# Side-chain changes in a minibinder against shikimate kinase

The target was shikimate kinase from Eggerthellaceae.

Target sequence: MELARPVFFVGFMGAGKTSVARRLARSCSVASVDMDTYLERREGKRVKEIFAESGEEGFRAVETDVLAELAAKEPLLVSCGGGVILREENRAILAEGGFVVYLRVTADEAASRISDTSSRPLFQDLEAARARCEERLPLYEAVADVTVDTAGKGVAAIAREVQRLLEKEGILCRRPR

Starting minibinder: MNEIEQLLFARLLDFTEEELDRLLAEFKAKGITLDEIEEAGRELRDEFGFDPDDDESRKMGDYFDYPIDYLVRKFNQ

This is the structural model for those sequences.
């Protein structure tokens, strides 16, 4: 299989973007990259070090540069940081540079996936987190070419659904002989 | 989770510094102390249990730490 354009996975932290992108990359023999891993390697610093030294504005500037670089490379699957949609410039790069898959997650599932272990008390009242998800939804929807609901689905099922969508859209196709 | 932890958690999913400034103003208006913010941050981090040996979990922890550090740093400014 090969990609006709870069594919960008967007969504909240905990939506499964990296896991889904990696699973799809293995199934289809295409390249994938985690944007934050790429960013850390390029800068020689951890995400928290970039924030500590340069604040949010500095981190977002590096994020924009990395996003533009990845959009210009040979097509690959890119799992984006949760805040990638916050800058208007990033939204323009995403919309023009490739095909955007929004992995939609509920606040409840995001919290569960982040903590992976016994964080059961955290799920007693998530009203503020749910309101947060609602606040960001228009930004994700504005850049998304397709939206995939993740509720109640494992990584394998989400990856298969994404694969079918990418094939339907002509983004993922069989190599010509 | 108590009220402080719930409000912090909502901002740890995703944030801007402007949003954190508003949260800090809200905490001060409610009489919430620096010690209470620090404790809530520690409790949330412990509940999530970010694994330093798993790169994805470690990166989530890095994103988790900055909003709390920002609030603590700004509290006395």
């Amino acid at each position: 299989m090969e990609l006709a354009r870069p594919v960008f996975f967007v969504g909240f932290m905990g939506a499964g973007k990296t896991s889904v992108a990696r699973r799809l990359a293995r199934s289809c023999s295409v390249a994938s990259v985690d944007m934050d891993t790429y960013l850390e390697r390029r800068e020689g610093k951890r995400v928290k070090e970039i924030f500590a030294e340069s604040g949010e504005e500095g981190f977002r500037a590096v994020e924009t540069d990395v996003l533009a670089e990845l959009a210009a490379k040979e097509p690959l699957l890119v799992s984006c940081g949760g805040g990638v949609i916050l800058r208007e410039e990033n939204r323009a790069i995403l919309a023009e540079g490739g095909f955007v898959v929004y992995l939609r997650v509920t606040a409840d599932e995001a919290a569960s996936r982040i903590s992976d272990t016994s964080s059961r008390p955290l799920f007693q009242d998530l009203e503020a987190a749910r309101a947060r998800c609602e606040e960001r939804l228009p930004l994700y929807e504005a850049v998304a070419d397709v939206t995939v609901d993740t509720a109640g689905k494992g990584v394998a099922a989400i990856a298969r659904e994404v694969q079918r969508l990418l094939e339907k859209e002509g983004i993922l196709c069989r190599r010509p002989r | 989770m108590n009220e402080i932890e719930q409000l912090l958690f909502a901002r740890l999913l995703d944030f801007t510094e402007e949003e954190l400034d508003r949260l800090l103003a809200e905490f001060k208006a409610k009489g919430i102390t620096l010690d209470e913010i620090e404790e809530a941050g520690r409790e949330l981090r412990d509940e999530f249990g970010f694994d330093p040996d798993d790169d994805e979990s470690r990166k989530m922890g890095d994103y988790f730490d900055y909003p709390i550090d920002y609030l603590v740093r700004k509290f006395n400014q």

All structures and binding outcomes here were computed, not measured.

## Arg11 to Gln

Changing binder Arg11 to Gln was predicted to strengthen binding greatly, and this mutant became the current lead. In helix 1, the arginine had sat close to the target's Arg132, another positive charge. Glutamine hydrogen-bonded to that residue instead, probably turning a repulsion into an attraction.

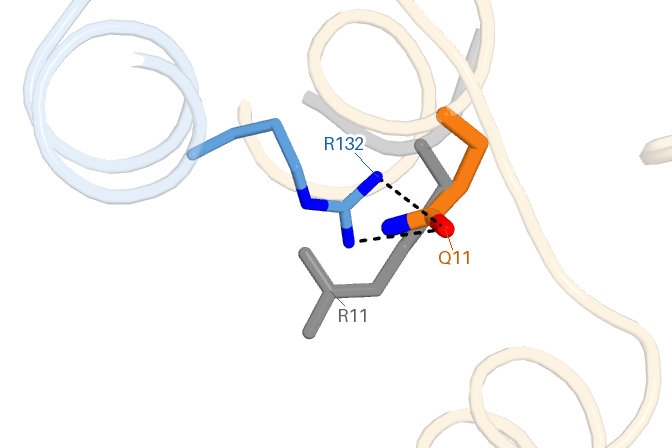
Arg11 to Gln beside target Arg132, with the old side chain gray, the new one orange and the target blue. Each close-up shows one of several predicted models, with close polar atoms joined by dashes; a bond that most other predictions lack is treated as absent in the text.

## Gln11 to Glu and Met60 to Ile

The mutant combining Gln11 to Glu with Met60 to Ile ranked far lower than the current lead. Glu11 formed a salt bridge with target Arg132, but binder Asp14 lost its own. In helix 4, Ile60 kept methionine's contact with target Met13 but not with Ile114. Either competition between the acids or poorer packing could have been responsible.

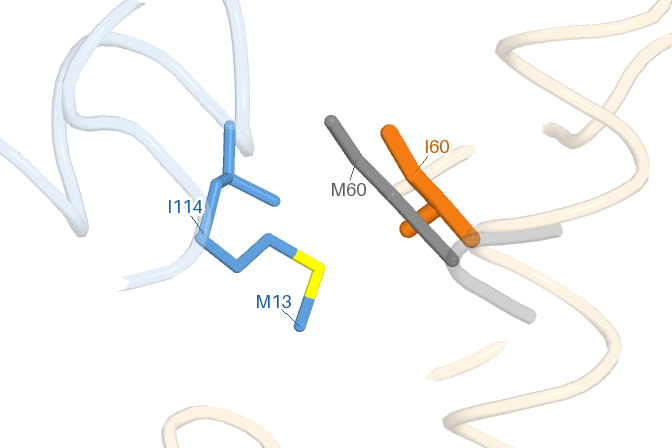
Met60 to Ile, with target Met13 and Ile114.

## Met60 to Phe

On its own, Met60 to Phe underperformed badly in silico. The ring still touched target Met13 and Ile114, but binder Asp14 lost its salt bridge to target Arg132, and binder Tyr63 left target Phe59. A rigid ring may have fitted less easily than flexible methionine.

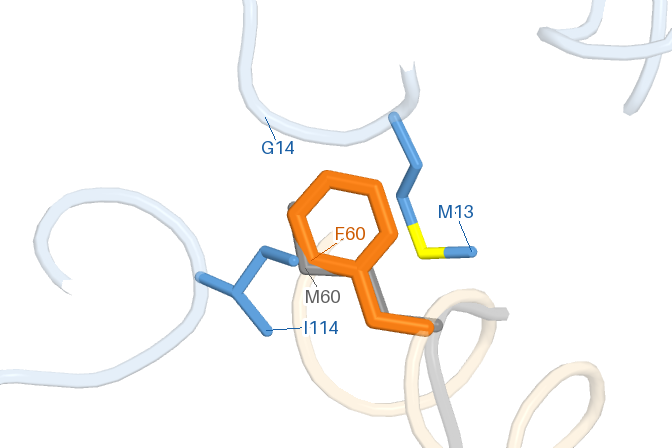
Met60 to Phe, with target Met13, Gly14 and Ile114.

## Phe48 to Leu and Lys59 to His

Together, Phe48 to Leu and Lys59 to His were expected to help, and both were carried forward. In helix 3, Leu48 stayed against target Ser115 and exchanged Ile114 for Phe123. In helix 4, His59 gave up lysine's salt bridge to target Asp34 and hydrogen bond to Thr37, instead resting against Asp36 and Thr37 and hydrogen-bonding to Glu40. Neither change could be credited separately.

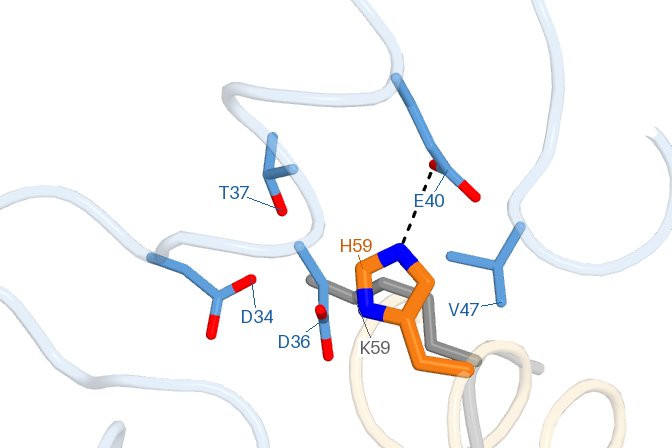
Lys59 to His, with target Asp34, Asp36, Thr37 and Glu40.

## Glu19 to Pro and Met60 to Arg

Predicted binding weakened sharply with Glu19 to Pro plus Met60 to Arg. Proline removed helix 2's salt bridges to target Arg132 and Arg136. Arg60 still reached target Met13 and Ile114, but brought a charge to those greasy side chains. Both were plausible costs.

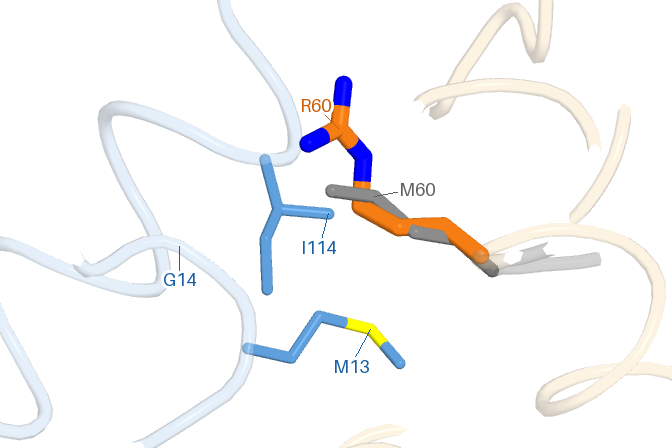
Met60 to Arg, with target Met13, Gly14 and Ile114.

## Leu13 to Phe and Arg22 to Glu

With Leu13 to Phe and Arg22 to Glu, the mutant outperformed the current lead in silico and replaced it. In the loop after helix 1, leucine had touched target Phe12, Ala129 and Arg132. Phenylalanine kept these and added Ala110, Ile114 and Cys133, suggesting a better-filled hydrophobic pocket. Binder position 22 made no lasting contact before or after, though its charge reversal may have contributed.

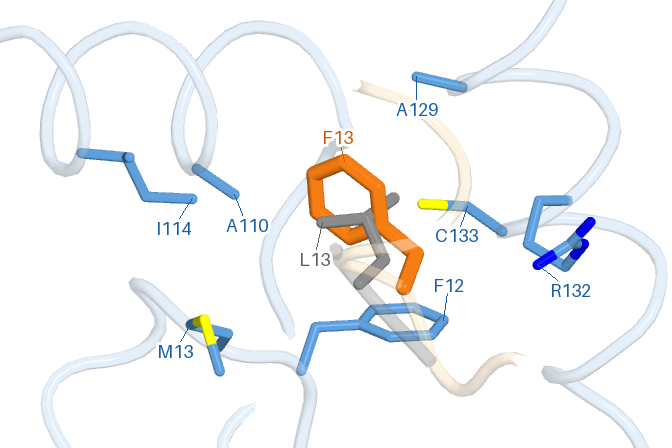
Leu13 to Phe, with target Phe12, Ala110, Ile114, Ala129, Arg132 and Cys133.

## Phe13 to Trp

Going from Phe13 to Trp lowered the ranking. Tryptophan picked up target Ala111 but lost Arg132 and Cys133, and binder Phe9 came off target Ile114. The double ring was perhaps too bulky to sit as phenylalanine had.

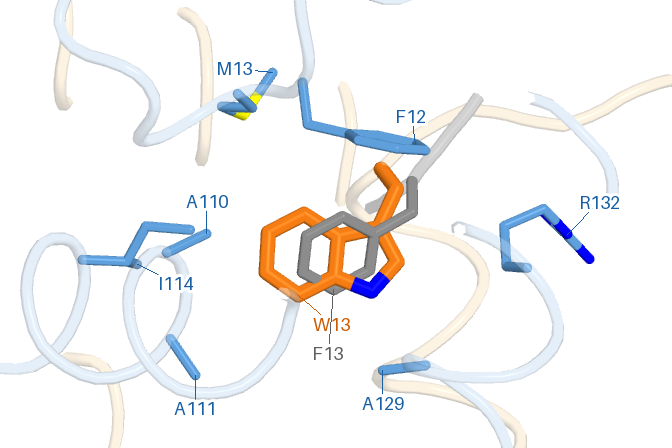
Phe13 to Trp, with target Phe12, Ala110, Ala111, Ile114 and Ala129.

## Asp14 to Gln and Asp62 to Val

Pairing Asp14 to Gln with Asp62 to Val was expected to hurt. Gln14, a loop residue, kept a hydrogen bond to target Tyr140 and shifted another from the backbone of Gly83 to Gly82. In helix 4, Val62 lost aspartate's salt bridge to target Arg46 and its hydrogen bond to the Lys48 backbone, which may have been part of the cost.

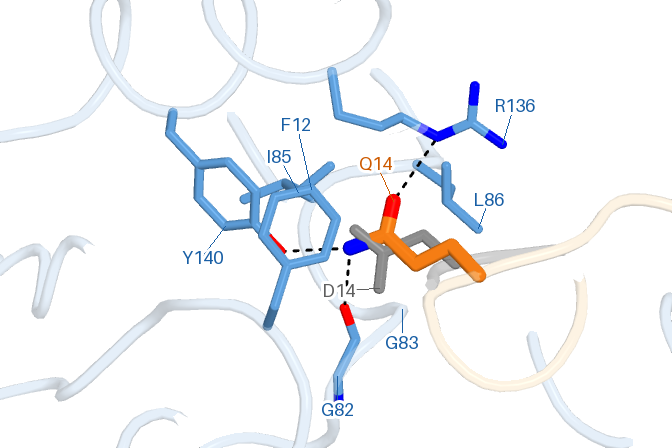
Asp14 to Gln, with target Gly82, Gly83, Arg136 and Tyr140.

## Phe50 to Tyr

The Phe50 to Tyr mutant ranked far lower. This loop phenylalanine had only grazed target Ile114, and tyrosine found no stable partner. Contacts shifted around binder Phe9 and Phe13, but did not clearly explain so large a drop.

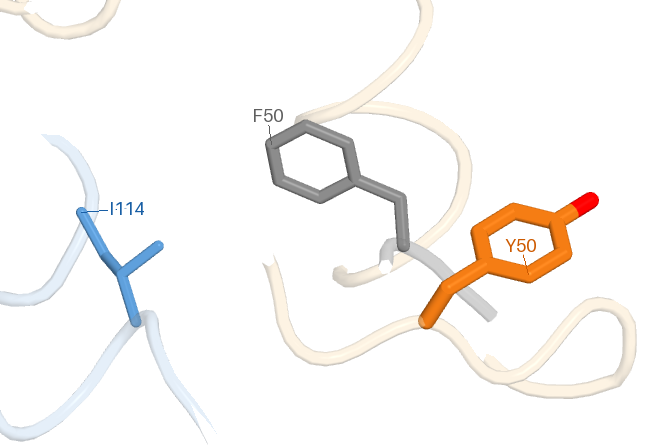
Phe50 to Tyr, with target Ile114.

## Phe15 to Val and Met60 to Ile

Combining Phe15 to Val with Met60 to Ile was predicted to weaken binding. The loop phenylalanine had rested on target Phe51, whereas the smaller valine only brushed other residues. Ile60 retained both target Met13 and Ile114 this time. The lost aromatic contact was a reasonable suspect, although isoleucine had also appeared in an earlier lower-ranked mutant.

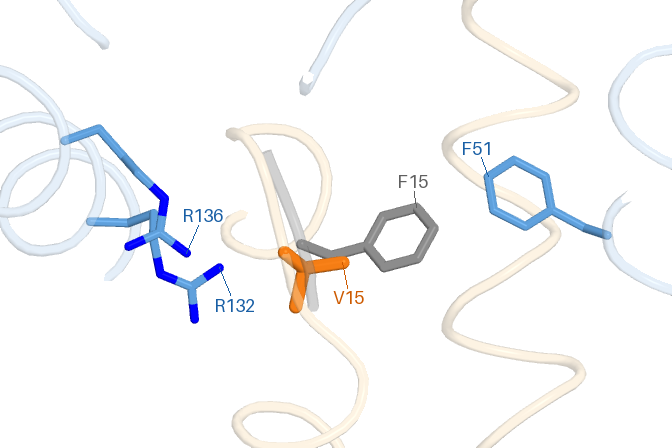
Phe15 to Val, with target Phe51, Arg132 and Arg136.

## Phe9 to Tyr and Phe13 to Ser

The mutant carrying Phe9 to Tyr and Phe13 to Ser underperformed by a wide margin in silico. In helix 1, Phe9 had lain against target Ala111, Ile114 and Leu126, while tyrosine held no persistent contact. Ser13 lost the pocket and merely skimmed target Met13, Gly82 and Gly83. The binder had apparently lost a hydrophobic anchor.

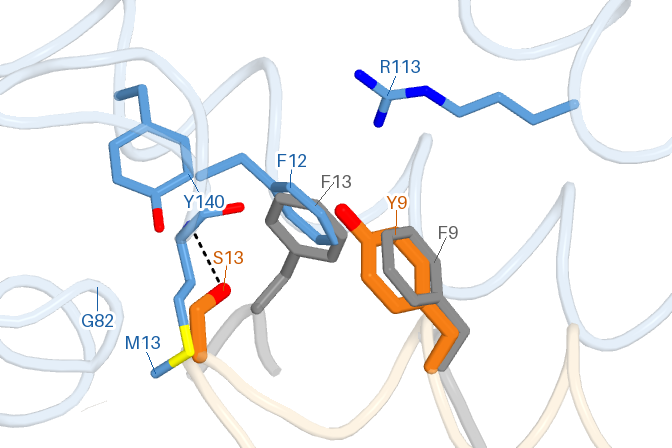
Phe13 to Ser and Phe9 to Tyr, with the old binder overlaid on the new pose near target Phe12, Met13, Gly82, Arg113 and Tyr140.

## Thr16 to Lys and Leu48 to Val

A large fall in rank followed Thr16 to Lys with Leu48 to Val. Loop residue 16 still touched target Leu86, while residue 48 moved from target Ser115 to Ile114. Binder Gln11 also lost its hydrogen bond to target Arg132. Added positive charge near the target's arginines, or valine's poor fit to helices, might have mattered.

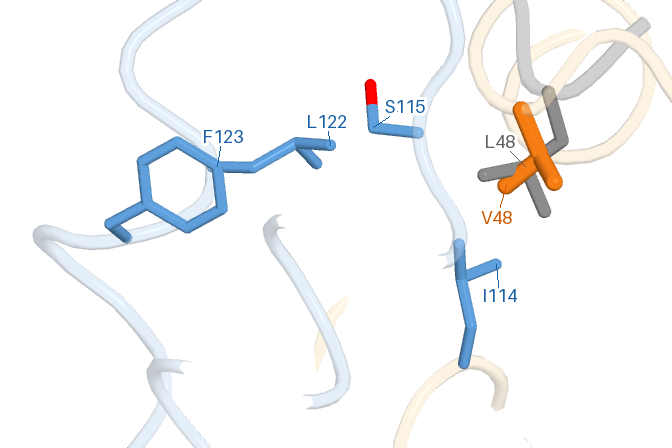
Leu48 to Val, with target Ile114, Ser115, Leu122 and Phe123.

## Phe15 to Ile and Glu19 to Met

Phe15 to Ile alongside Glu19 to Met was expected to hurt considerably. Ile15 made a backbone hydrogen bond to target Arg60 but no longer met Phe51. Neutral Met19 leaned on target Arg132, without glutamate's salt bridges to it and Arg136. The result echoed earlier losses at both positions, again without separating them.

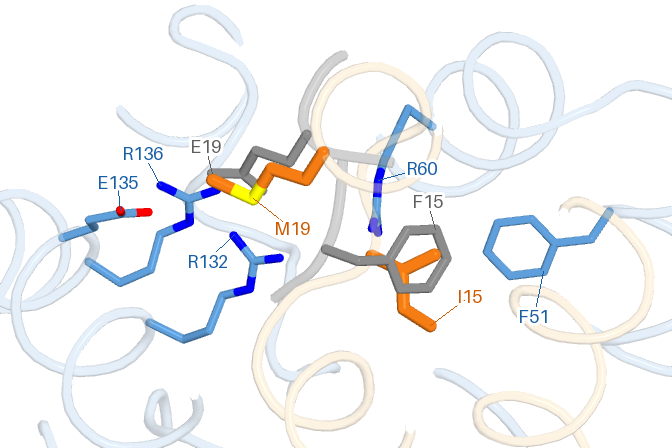
Phe15 to Ile and Glu19 to Met, with target Phe51, Arg60, Arg132 and Arg136.

## Gln6 to Arg and Glu47 to Gly

With Gln6 to Arg and Glu47 to Gly, the design ranked lower. In helix 1, Arg6 added a salt bridge to the existing contact with target Asp125. Gly47 made a backbone hydrogen bond to target Thr117, but lost glutamate's hydrogen bond to Ser118 and salt bridge to Arg120. Glycine may also have loosened helix 3.

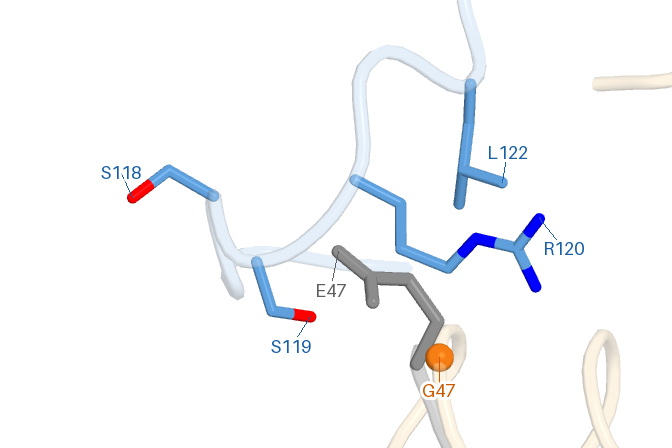
Glu47 to Gly, with target Ser118, Ser119, Arg120 and Leu122.

## Asp14 to Phe

The single change Asp14 to Phe underperformed in silico. The ring added packing against target Gly82, Ile85 and Tyr140, but aspartate's hydrogen bonds to Gly83, Arg136 and Tyr140 disappeared. Those polar contacts seemed to be worth more than the extra bulk.

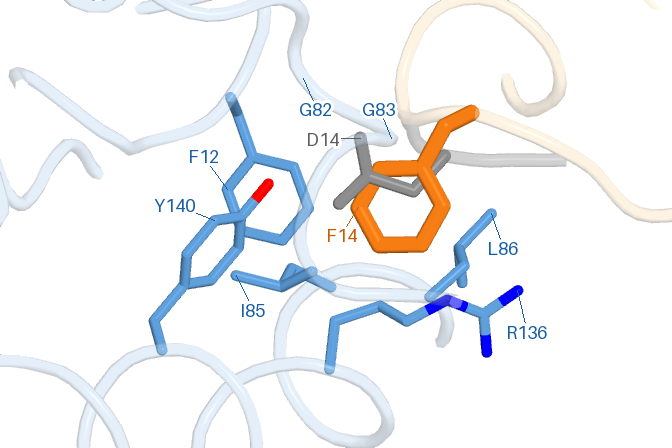
Asp14 to Phe, with target Gly82, Gly83, Ile85, Arg136 and Tyr140.

## Leu48 to Phe and His59 to Lys

Restoring two starting residues, through Leu48 to Phe and His59 to Lys, was predicted to weaken binding greatly. Phe48 touched target Ile114 and Phe123 as well as Ser115. Lys59 regained its bonds to target Asp34 and Thr37 but lost histidine's hydrogen bond to Glu40. These contacts did not account for the size of the drop, but its direction agreed with the earlier preference for the leucine and histidine pair.

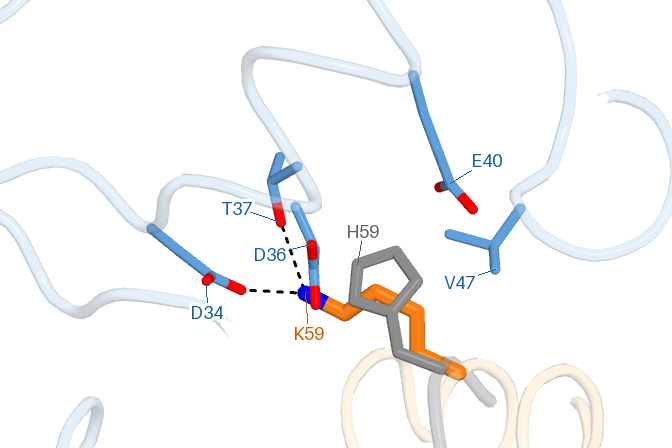
His59 to Lys, with target Asp34, Asp36, Thr37 and Glu40.

## The final design and what the predictions favored

The best design carried Arg11 to Gln, Leu13 to Phe, Arg22 to Glu, Phe48 to Leu and Lys59 to His. It ranked far higher than the start, and its interface was predicted with confidence.

Final minibinder: MNEIEQLLFAQLFDFTEEELDELLAEFKAKGITLDEIEEAGRELRDELGFDPDDDESRHMGDYFDYPIDYLVRKFNQ

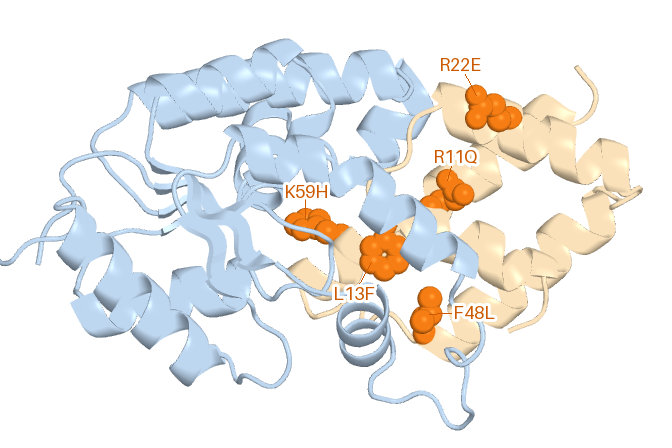
The final complex, with the target pale blue, the binder pale orange and the changed side chains as orange spheres.

The predictions favored hydrophobic side chains of matched size: binder Phe9 and Phe13 around target Ile114, binder Phe15 on target Phe51, and flexible binder Met60 against target Met13. Leu48 and His59 were preferred as a pair. Binder Tyr63 and Tyr66 also covered target Phe51, but were never varied.

Near target Arg132 and Arg136, the favored binder residues were neutral Gln11, hydrogen-bonding Asp14 and acidic Glu19. Binder Glu47 and Asp62 paired with target Arg120 and Arg46, respectively, though positions 9, 15, 19, 47 and 62 were only changed in double mutants.

The predictions argued against arginine at binder position 11, tryptophan at 13, tyrosine at 50 and phenylalanine at 60, and against trading the binder's interface acids for nonpolar side chains, even where that added packing.